# Minibinder variants against a bacterial OB domain-containing protein

A loop arginine stands out in the binding site of this target, a bacterial OB domain-containing protein: three helices of the 83-residue starting minibinder reach it. All structures here are predicted, and effects on binding are computed from their interfaces rather than measured.

Target: MGVLEGVRRFLHRVTESDEERLREEILAWASSVPGTIRIAEAPMRTRVRVAGVVKRITVHPEHGLEALEAVISDGSGELSVLWMGRRTIPGLTLGSRVVVEGVIGAHRQGRRMVNPSFEFSA

Starting design: SEEIRRQLDEFFRERGLTEETPIESLVAAAKELVPILAKVFDRNELEEYARQVQRAHRSGSPRLVLGAILSAYIEALDYLAEQ

Computed backbone of the complex, before any changes:
Amino acid sequence: MGVLEGVRRFLHRVTESDEERLREEILAWASSVPGTIRIAEAPMRTRVRVAGVVKRITVHPEHGLEALEAVISDGSGELSVLWMGRRTIPGLTLGSRVVVEGVIGAHRQGRRMVNPSFEFSA
Amino acid sequence: SEEIRRQLDEFFRERGLTEETPIESLVAAAKELVPILAKVFDRNELEEYARQVQRAHRSGSPRLVLGAILSAYIEALDYLAEQ
């Protein structure tokens, strides 16, 4: 094993460890929020509460109307959340901790909760 | 399925709903959409749709009411495509 390959392998292990720790911290936090269900266990077509951390946020047109999309993670999975008719929600940014409540429906790209009610959480 | 899709498409074609449509007209259209949605959505989804329209109406934004209507249309089409 060359020295360069050994250094690359070490750096890879260190960064994976940090990511796993972060995922575990997010899961522990989300699990502590009352009345929520894990994303991985959330049933479709049923009103649910989900706690998650915003990992991605974009604005795109959807059938001619601006839509704000946030992908949130609770450590068990990811959920796409879409708000039709707005470009921003004050305070909603990468890393925001939120609780959303709504119905998860089918989307050709995966599960999605559209126009949920929401609140920020610590 | 194909008939329900045709009814959804015709609903929107007939009304020409836009952000310029008065908010009360958008709310009335949202109510008129319910019988068609009921052929695809279950009770939970219809109640959620009603909550979304109510929240949007309270905001005073025609854009948000239109957003709720279009969201329901898109979700209904997705369900029909999954069958």
């Amino acid at each position: 094993m060359g020295v360069l390959e050994g250094v690359r392998r070490f750096l890879h292990r260190v960064t994976e460890s940090d990511e796993e720790r972060l995922r575990e911290e997010i899961l522990a936090w989300a699990s502590s929020v009352p009345g929520t269900i894990r994303i991985a266990e959330a049933p479709m077509r049923t009103r649910v509460r989900v706690a998650g951390v915003v990992k991605r946020i974009t604005v795109h047109p959807e059938h001619g109307l601006e839509a704000l999309e946030a992908v949130i993670s609770d450590g068990s999975g990811e959920l796409s959340v879409l708000w039709m008719g707005r470009r921003t929600i004050p305070g909603l940014t990468l890393g925001s901790r939120v609780v959303v409540e709504g119905v998860i429906g089918a989307h050709r790209q995966g599960r999605r909760m559209v126009n949920p009610s929401f609140e920020f959480s610590a | 399925s194909e008939e329900i899709r045709r009814q959804l498409d015709e609903f929107f074609r007939e009304r020409g709903l836009t952000e310029e449509t008065p908010i009360e007209s958008l709310v009335a259209a949202a109510k008129e959409l319910v019988p068609i949605l009921a052929k695809v959505f279950d009770r939970n989804e219809l109640e959620e749709y009603a909550r979304q329209v109510q929240r949007a109406h309270r905001s005073g934004s025609p854009r948000l009411v239109l957003g709720a209507i279009l969201s329901a249309y898109i979700e209904a089409l997705d369900y029909l495509a999954e069958q």

That arginine is target Arg45. Residues belong to the binder unless assigned to the target. Each variant is built on and compared with the current lead, initially the starting design.

Variant 1. What follows from mutating glutamine 52 to asparagine in helix 3 and isoleucine 74 to glutamate in helix 4? Prediction: The ranking holds about level, and the lead stays. Asn52 still touches target Asn115 but loses the hydrogen bonds to it and to the target's Val114 backbone. Glu74 trades packing against target Glu62 and His63 for a salt bridge to target Arg112, possibly offset by repulsion from that same Glu62.

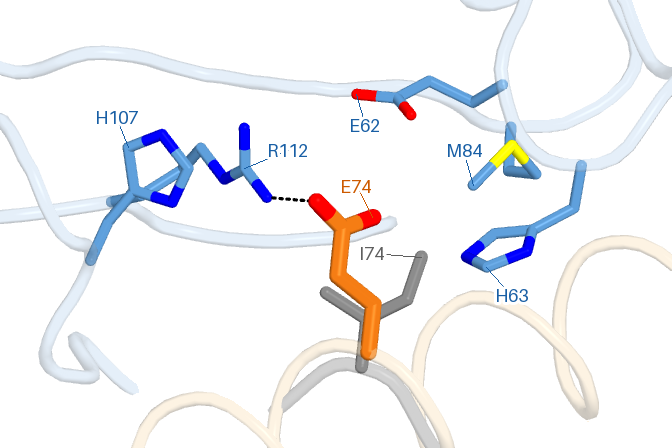
Isoleucine 74 to glutamate near target Glu62, His63 and Arg112, with the old side chain gray, the new one orange and target residues blue. Each close-up shows one of several predicted models, with close polar atoms joined by dashes; the description keeps to bonds found in a majority of the models.

Variant 2. How do asparagine 44 to glutamate in helix 3 and aspartate 78 to glutamate in helix 4 fare? Prediction: Little changes, and neither is kept. Position 44 moves its hydrogen bond from the target's Arg45 backbone to its Arg47 backbone. Position 78 exchanges a hydrogen bond to target His107 for a salt bridge to target Arg108. These may be even trades.

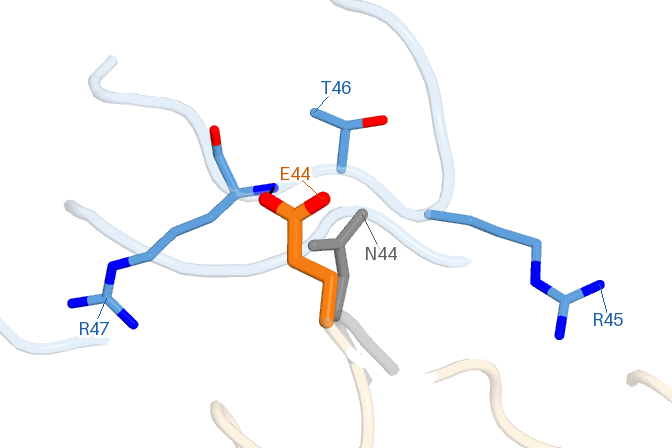
Asparagine 44 to glutamate beside target Arg45, Thr46 and Arg47.

Variant 3. What does phenylalanine 41 to tryptophan do in the loop after helix 2? Prediction: It ranks far lower and is dropped. Phe41 only grazes target Arg45, yet tryptophan leaves no reliably placed complex. Contacts do not explain this; the larger ring may disturb the binder's own packing.

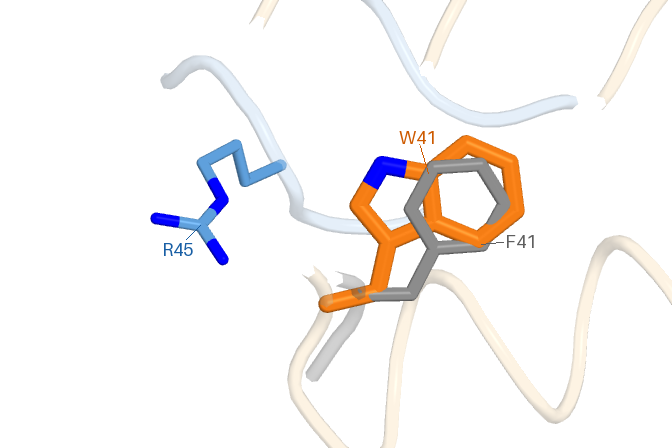
Phenylalanine 41 to tryptophan beside target Arg45.

Variant 4. What about glycine 67 to valine in helix 4? Prediction: This is expected to reduce affinity, so glycine stays. Gly67 lightly touches target Leu65, Met84 and Asn115. Valine presses against that methionine, while Glu19 and Arg63 lose contact with target Leu65. Despite some new contacts elsewhere, the branched side chain may keep the helix from settling closely.

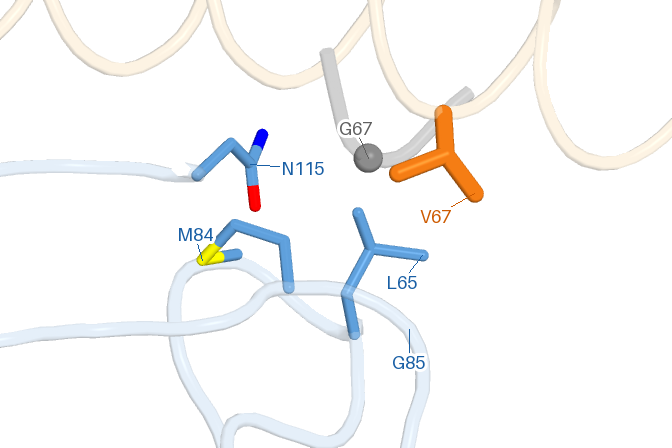
Glycine 67 to valine among target Leu65, Met84, Gly85 and Asn115.

Variant 5. Does the charge reversal arginine 63 to glutamate in helix 4 matter? Prediction: The variant ranks about the same and is set aside. Glu63 keeps arginine's contact with target Gly85 but loses target Leu65, suggesting that neither that contact nor the positive charge is essential.

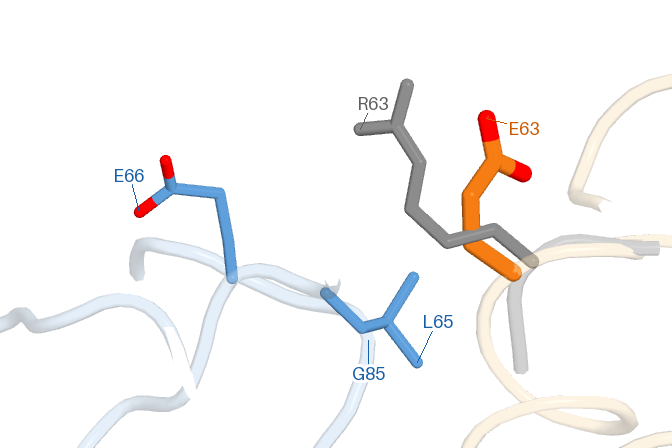
Arginine 63 to glutamate near target Leu65, Glu66 and Gly85.

Variant 6. What comes of shortening glutamate 48 to aspartate in helix 3? Prediction: Expected affinity is similar, and the lead stands. The shorter acid preserves both the salt bridge to target Arg47 and the packing against target Val103.

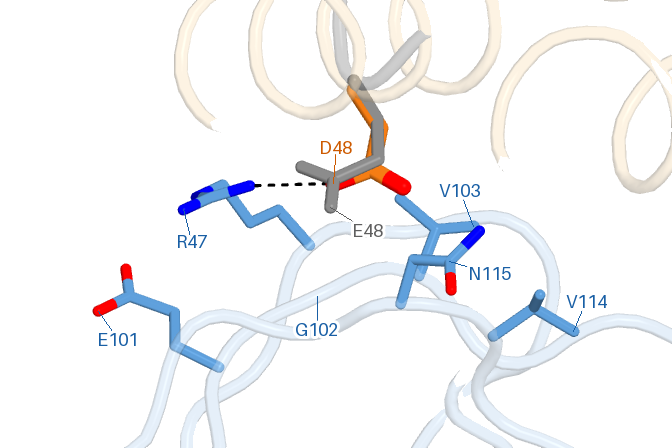
Glutamate 48 to aspartate near target Arg47 and Val103.

Variant 7. And glutamate 48 to glycine? Prediction: A large predicted loss rules it out. No dependable binding arrangement emerges. Glycine can neither pair with target Arg47 nor cover target Val103, both of which aspartate manages, and its flexibility may also weaken the helix.

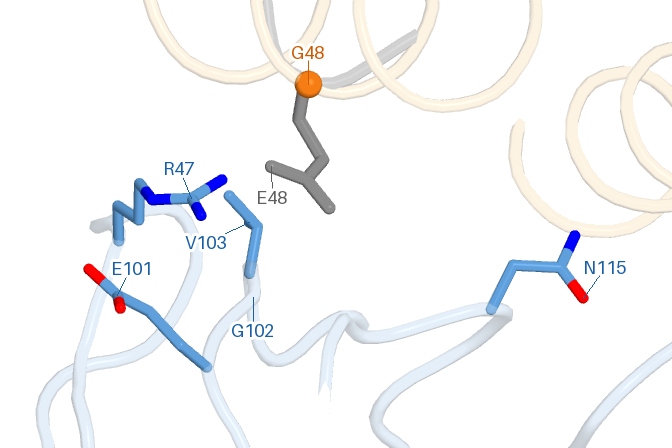
Glutamate 48 to glycine, overlaid on the earlier design's pose, near target Arg47 and Val103.

Variant 8. How does alanine 68 to valine in helix 4 compare? Prediction: It ranks higher and becomes the current lead. Both side chains merely brush target Asn115, so direct contacts do not explain the result. Gln52 now hydrogen bonds to that asparagine's backbone instead of its side chain, hinting that the added bulk adjusts the local fit.

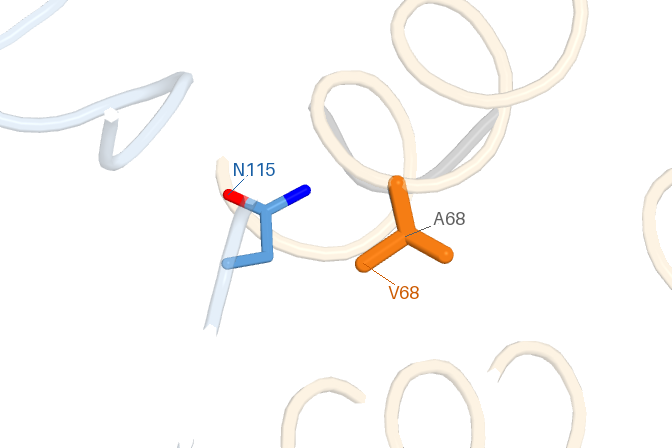
Alanine 68 to valine beside target Asn115.

Variant 9. What happens with glutamine 52 to valine plus arginine 63 to glutamine? Prediction: The pair is expected to reduce affinity sharply and is discarded. In the lead, Gln52 hydrogen bonds to the backbone of target Val114 and Asn115, and Arg63 rests on target Gly85; the variant cannot be placed with confidence. Since position 63 tolerates glutamate, suspicion falls on Val52, though it is not tested alone. Asparagine loses hydrogen bonds here without evident cost, so valine's branched, nonpolar shape may be the problem.

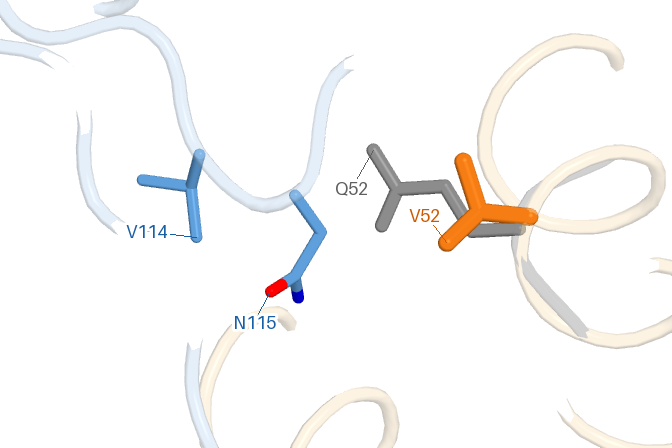
Glutamine 52 to valine, overlaid on the earlier design's pose, near target Val114 and Asn115.

Variant 10. What is the effect of glutamate 19 to proline in a binder loop? Prediction: It is expected to enhance affinity and is carried forward. Glu19 lies against target Leu65, which proline hardly reaches. Contacts offer no explanation, but proline restricts the backbone and may steady the loop.

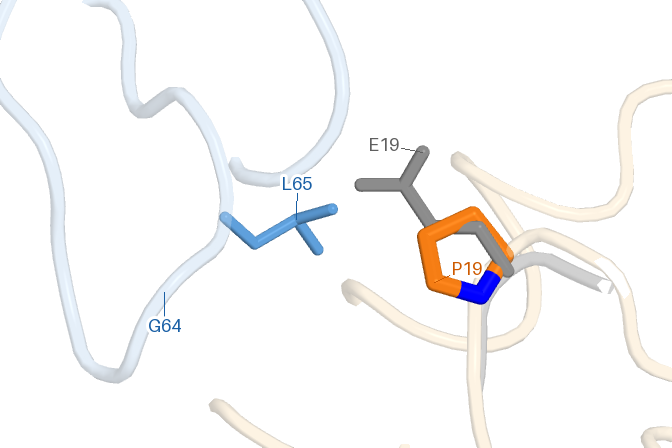
Glutamate 19 to proline near target Gly64 and Leu65.

Variant 11. Where do aspartate 42 to asparagine, in the loop before helix 3, and serine 71 to glycine, in helix 4, leave the design? Prediction: A predicted gain makes this the current lead. Asn42 hydrogen bonds to the backbone of target Arg45, which aspartate scarcely touches. Gly71 gives up serine's hydrogen bond to target Asn115, but the Gly67 backbone gains one, and Tyr73 meets target His63. A new amide donor, a closer helix approach, or both could be responsible.

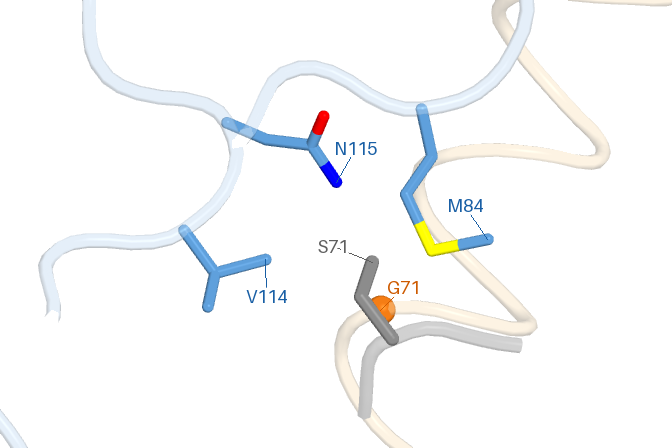
Serine 71 to glycine near target Met84, Val114 and Asn115.

Variant 12. What if arginine 55 to leucine in helix 3 accompanies arginine 63 to isoleucine? Prediction: The result is roughly a tie, so both arginines remain. Leu55 loses a hydrogen bond to the target's Asn115 backbone and most contact with target Ser117, perhaps balanced by removing a positive charge near target Arg47. Ile63 still covers target Gly85.

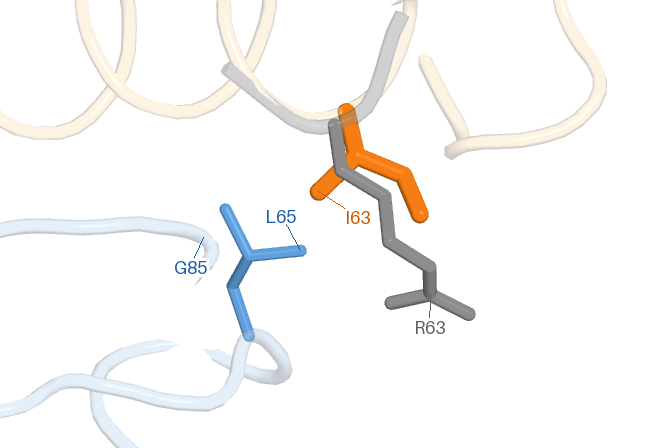
Arginine 63 to isoleucine near target Leu65 and Gly85.

Variant 13. How does the design respond to tyrosine 79 to glycine in helix 4? Prediction: Its rank hardly moves, and the lead is retained. The ring's contacts with target Arg45 and Gly105 vanish, while Glu82 reaches target Ala106. That aromatic packing appears dispensable or replaceable.

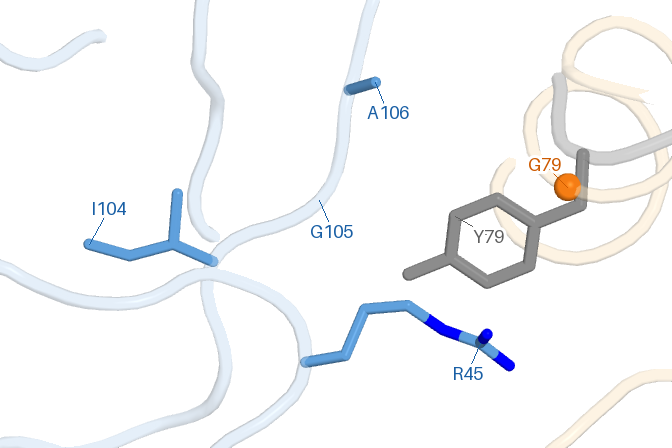
Tyrosine 79 to glycine near target Arg45, Gly105 and Ala106.

Variant 14. What does leucine 64 to glutamate in helix 4 bring? Prediction: No clear change in affinity is expected, and leucine stays. Packing against target Gly85 and Arg86 gives way to a salt bridge with that arginine, apparently of similar worth.

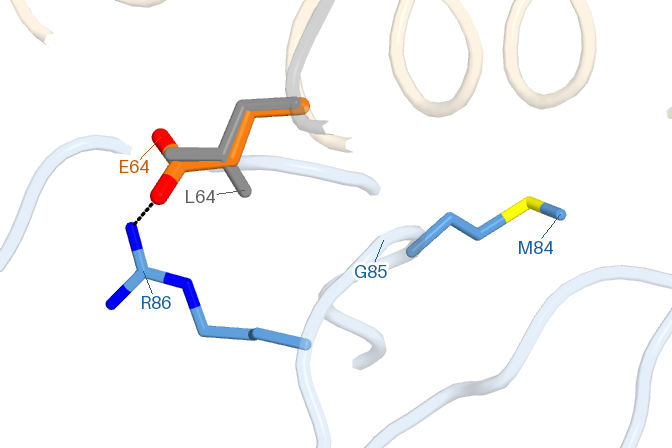
Leucine 64 to glutamate beside target Met84, Gly85 and Arg86.

Variant 15. Does arginine 63 to lysine shift the ranking? Prediction: Not appreciably, so it is not adopted. Lysine keeps the charge and the contact with target Gly85, which chemically varied side chains seem able to supply.

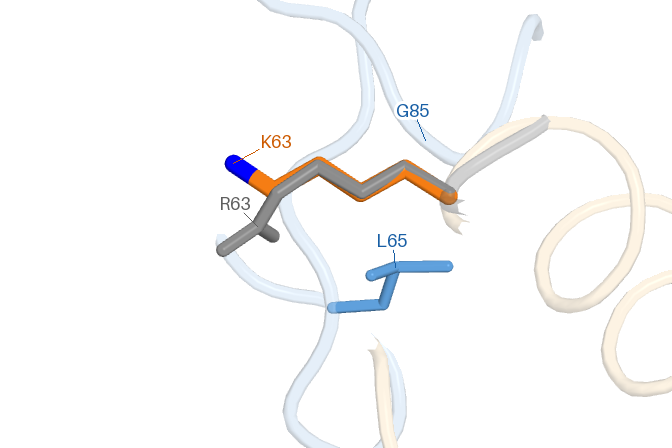
Arginine 63 to lysine near target Leu65 and Gly85.

Variant 16. What results from asparagine 44 to valine with glutamate 45 to tryptophan in helix 3? Prediction: The pair ranks alongside the current lead without replacing it. A hydrogen bond and a salt bridge to target Arg45 disappear. Instead, valine sits against target Thr46 and Arg47, and tryptophan spreads over target Arg45, Val103 and Gly105. Broader packing may compensate for the lost polar contacts.

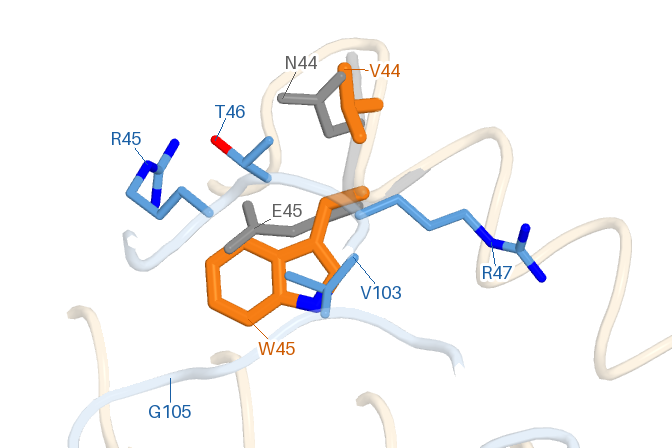
Asparagine 44 to valine and glutamate 45 to tryptophan near target Arg45, Thr46, Arg47, Val103 and Gly105.

Variant 17. How does leucine 70 to phenylalanine in helix 4 perform? Prediction: Modelled affinity is about unchanged, and leucine is kept. The ring retains contact with target Met84 and swaps target Leu65 for target His63, suggesting room for either hydrophobic shape.

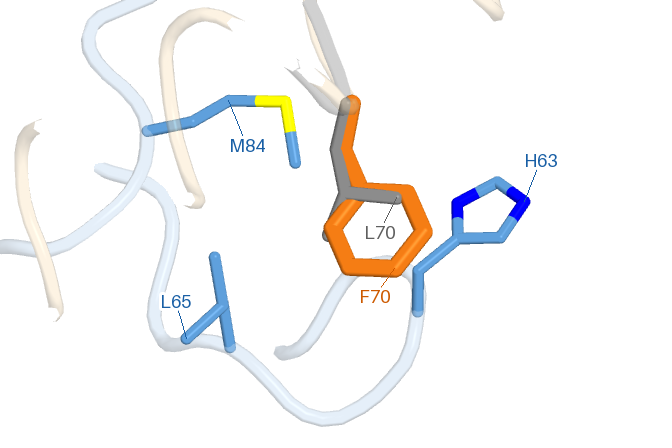
Leucine 70 to phenylalanine among target His63, Leu65 and Met84.

The best design is variant 11, which ranks far higher than the start. It carries glutamate 19 to proline, aspartate 42 to asparagine, alanine 68 to valine and serine 71 to glycine.

Final design: SEEIRRQLDEFFRERGLTPETPIESLVAAAKELVPILAKVFNRNELEEYARQVQRAHRSGSPRLVLGVILGAYIEALDYLAEQ

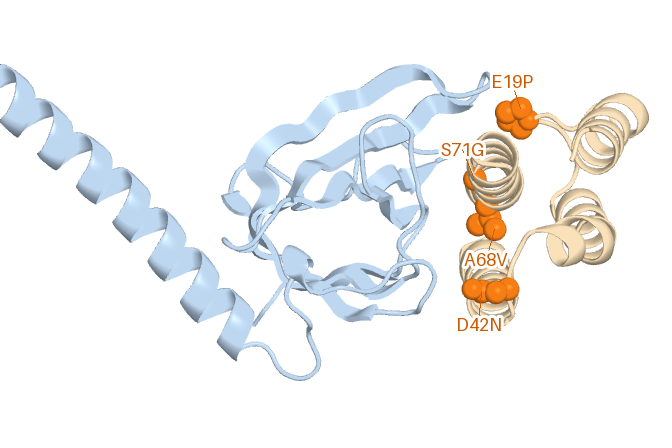
The final complex, with the target pale blue, the binder pale orange and side chains that differ from the start as orange spheres.

Against this target, the predictions favor an acid at binder position 48, pairing with target Arg47 and resting on target Val103, and probably an amide at 52 beside target Asn115. Along helix 4, they favor glycine at 67, valine at 68 and a hydrophobic side chain at 70 against target Met84. Proline suits loop position 19. Asn42, bonding to the target's Arg45 backbone, and Gly71 are supported as a pair.

Positions 44, 45, 55, 63, 64, 74, 78 and 79 also touch the target but appear to accept other side chains, although several are tested only in pairs. The predictions argue against stripping the side chain from 48, adding valine's bulk at 67, placing tryptophan at 41 and, less certainly, putting valine at 52.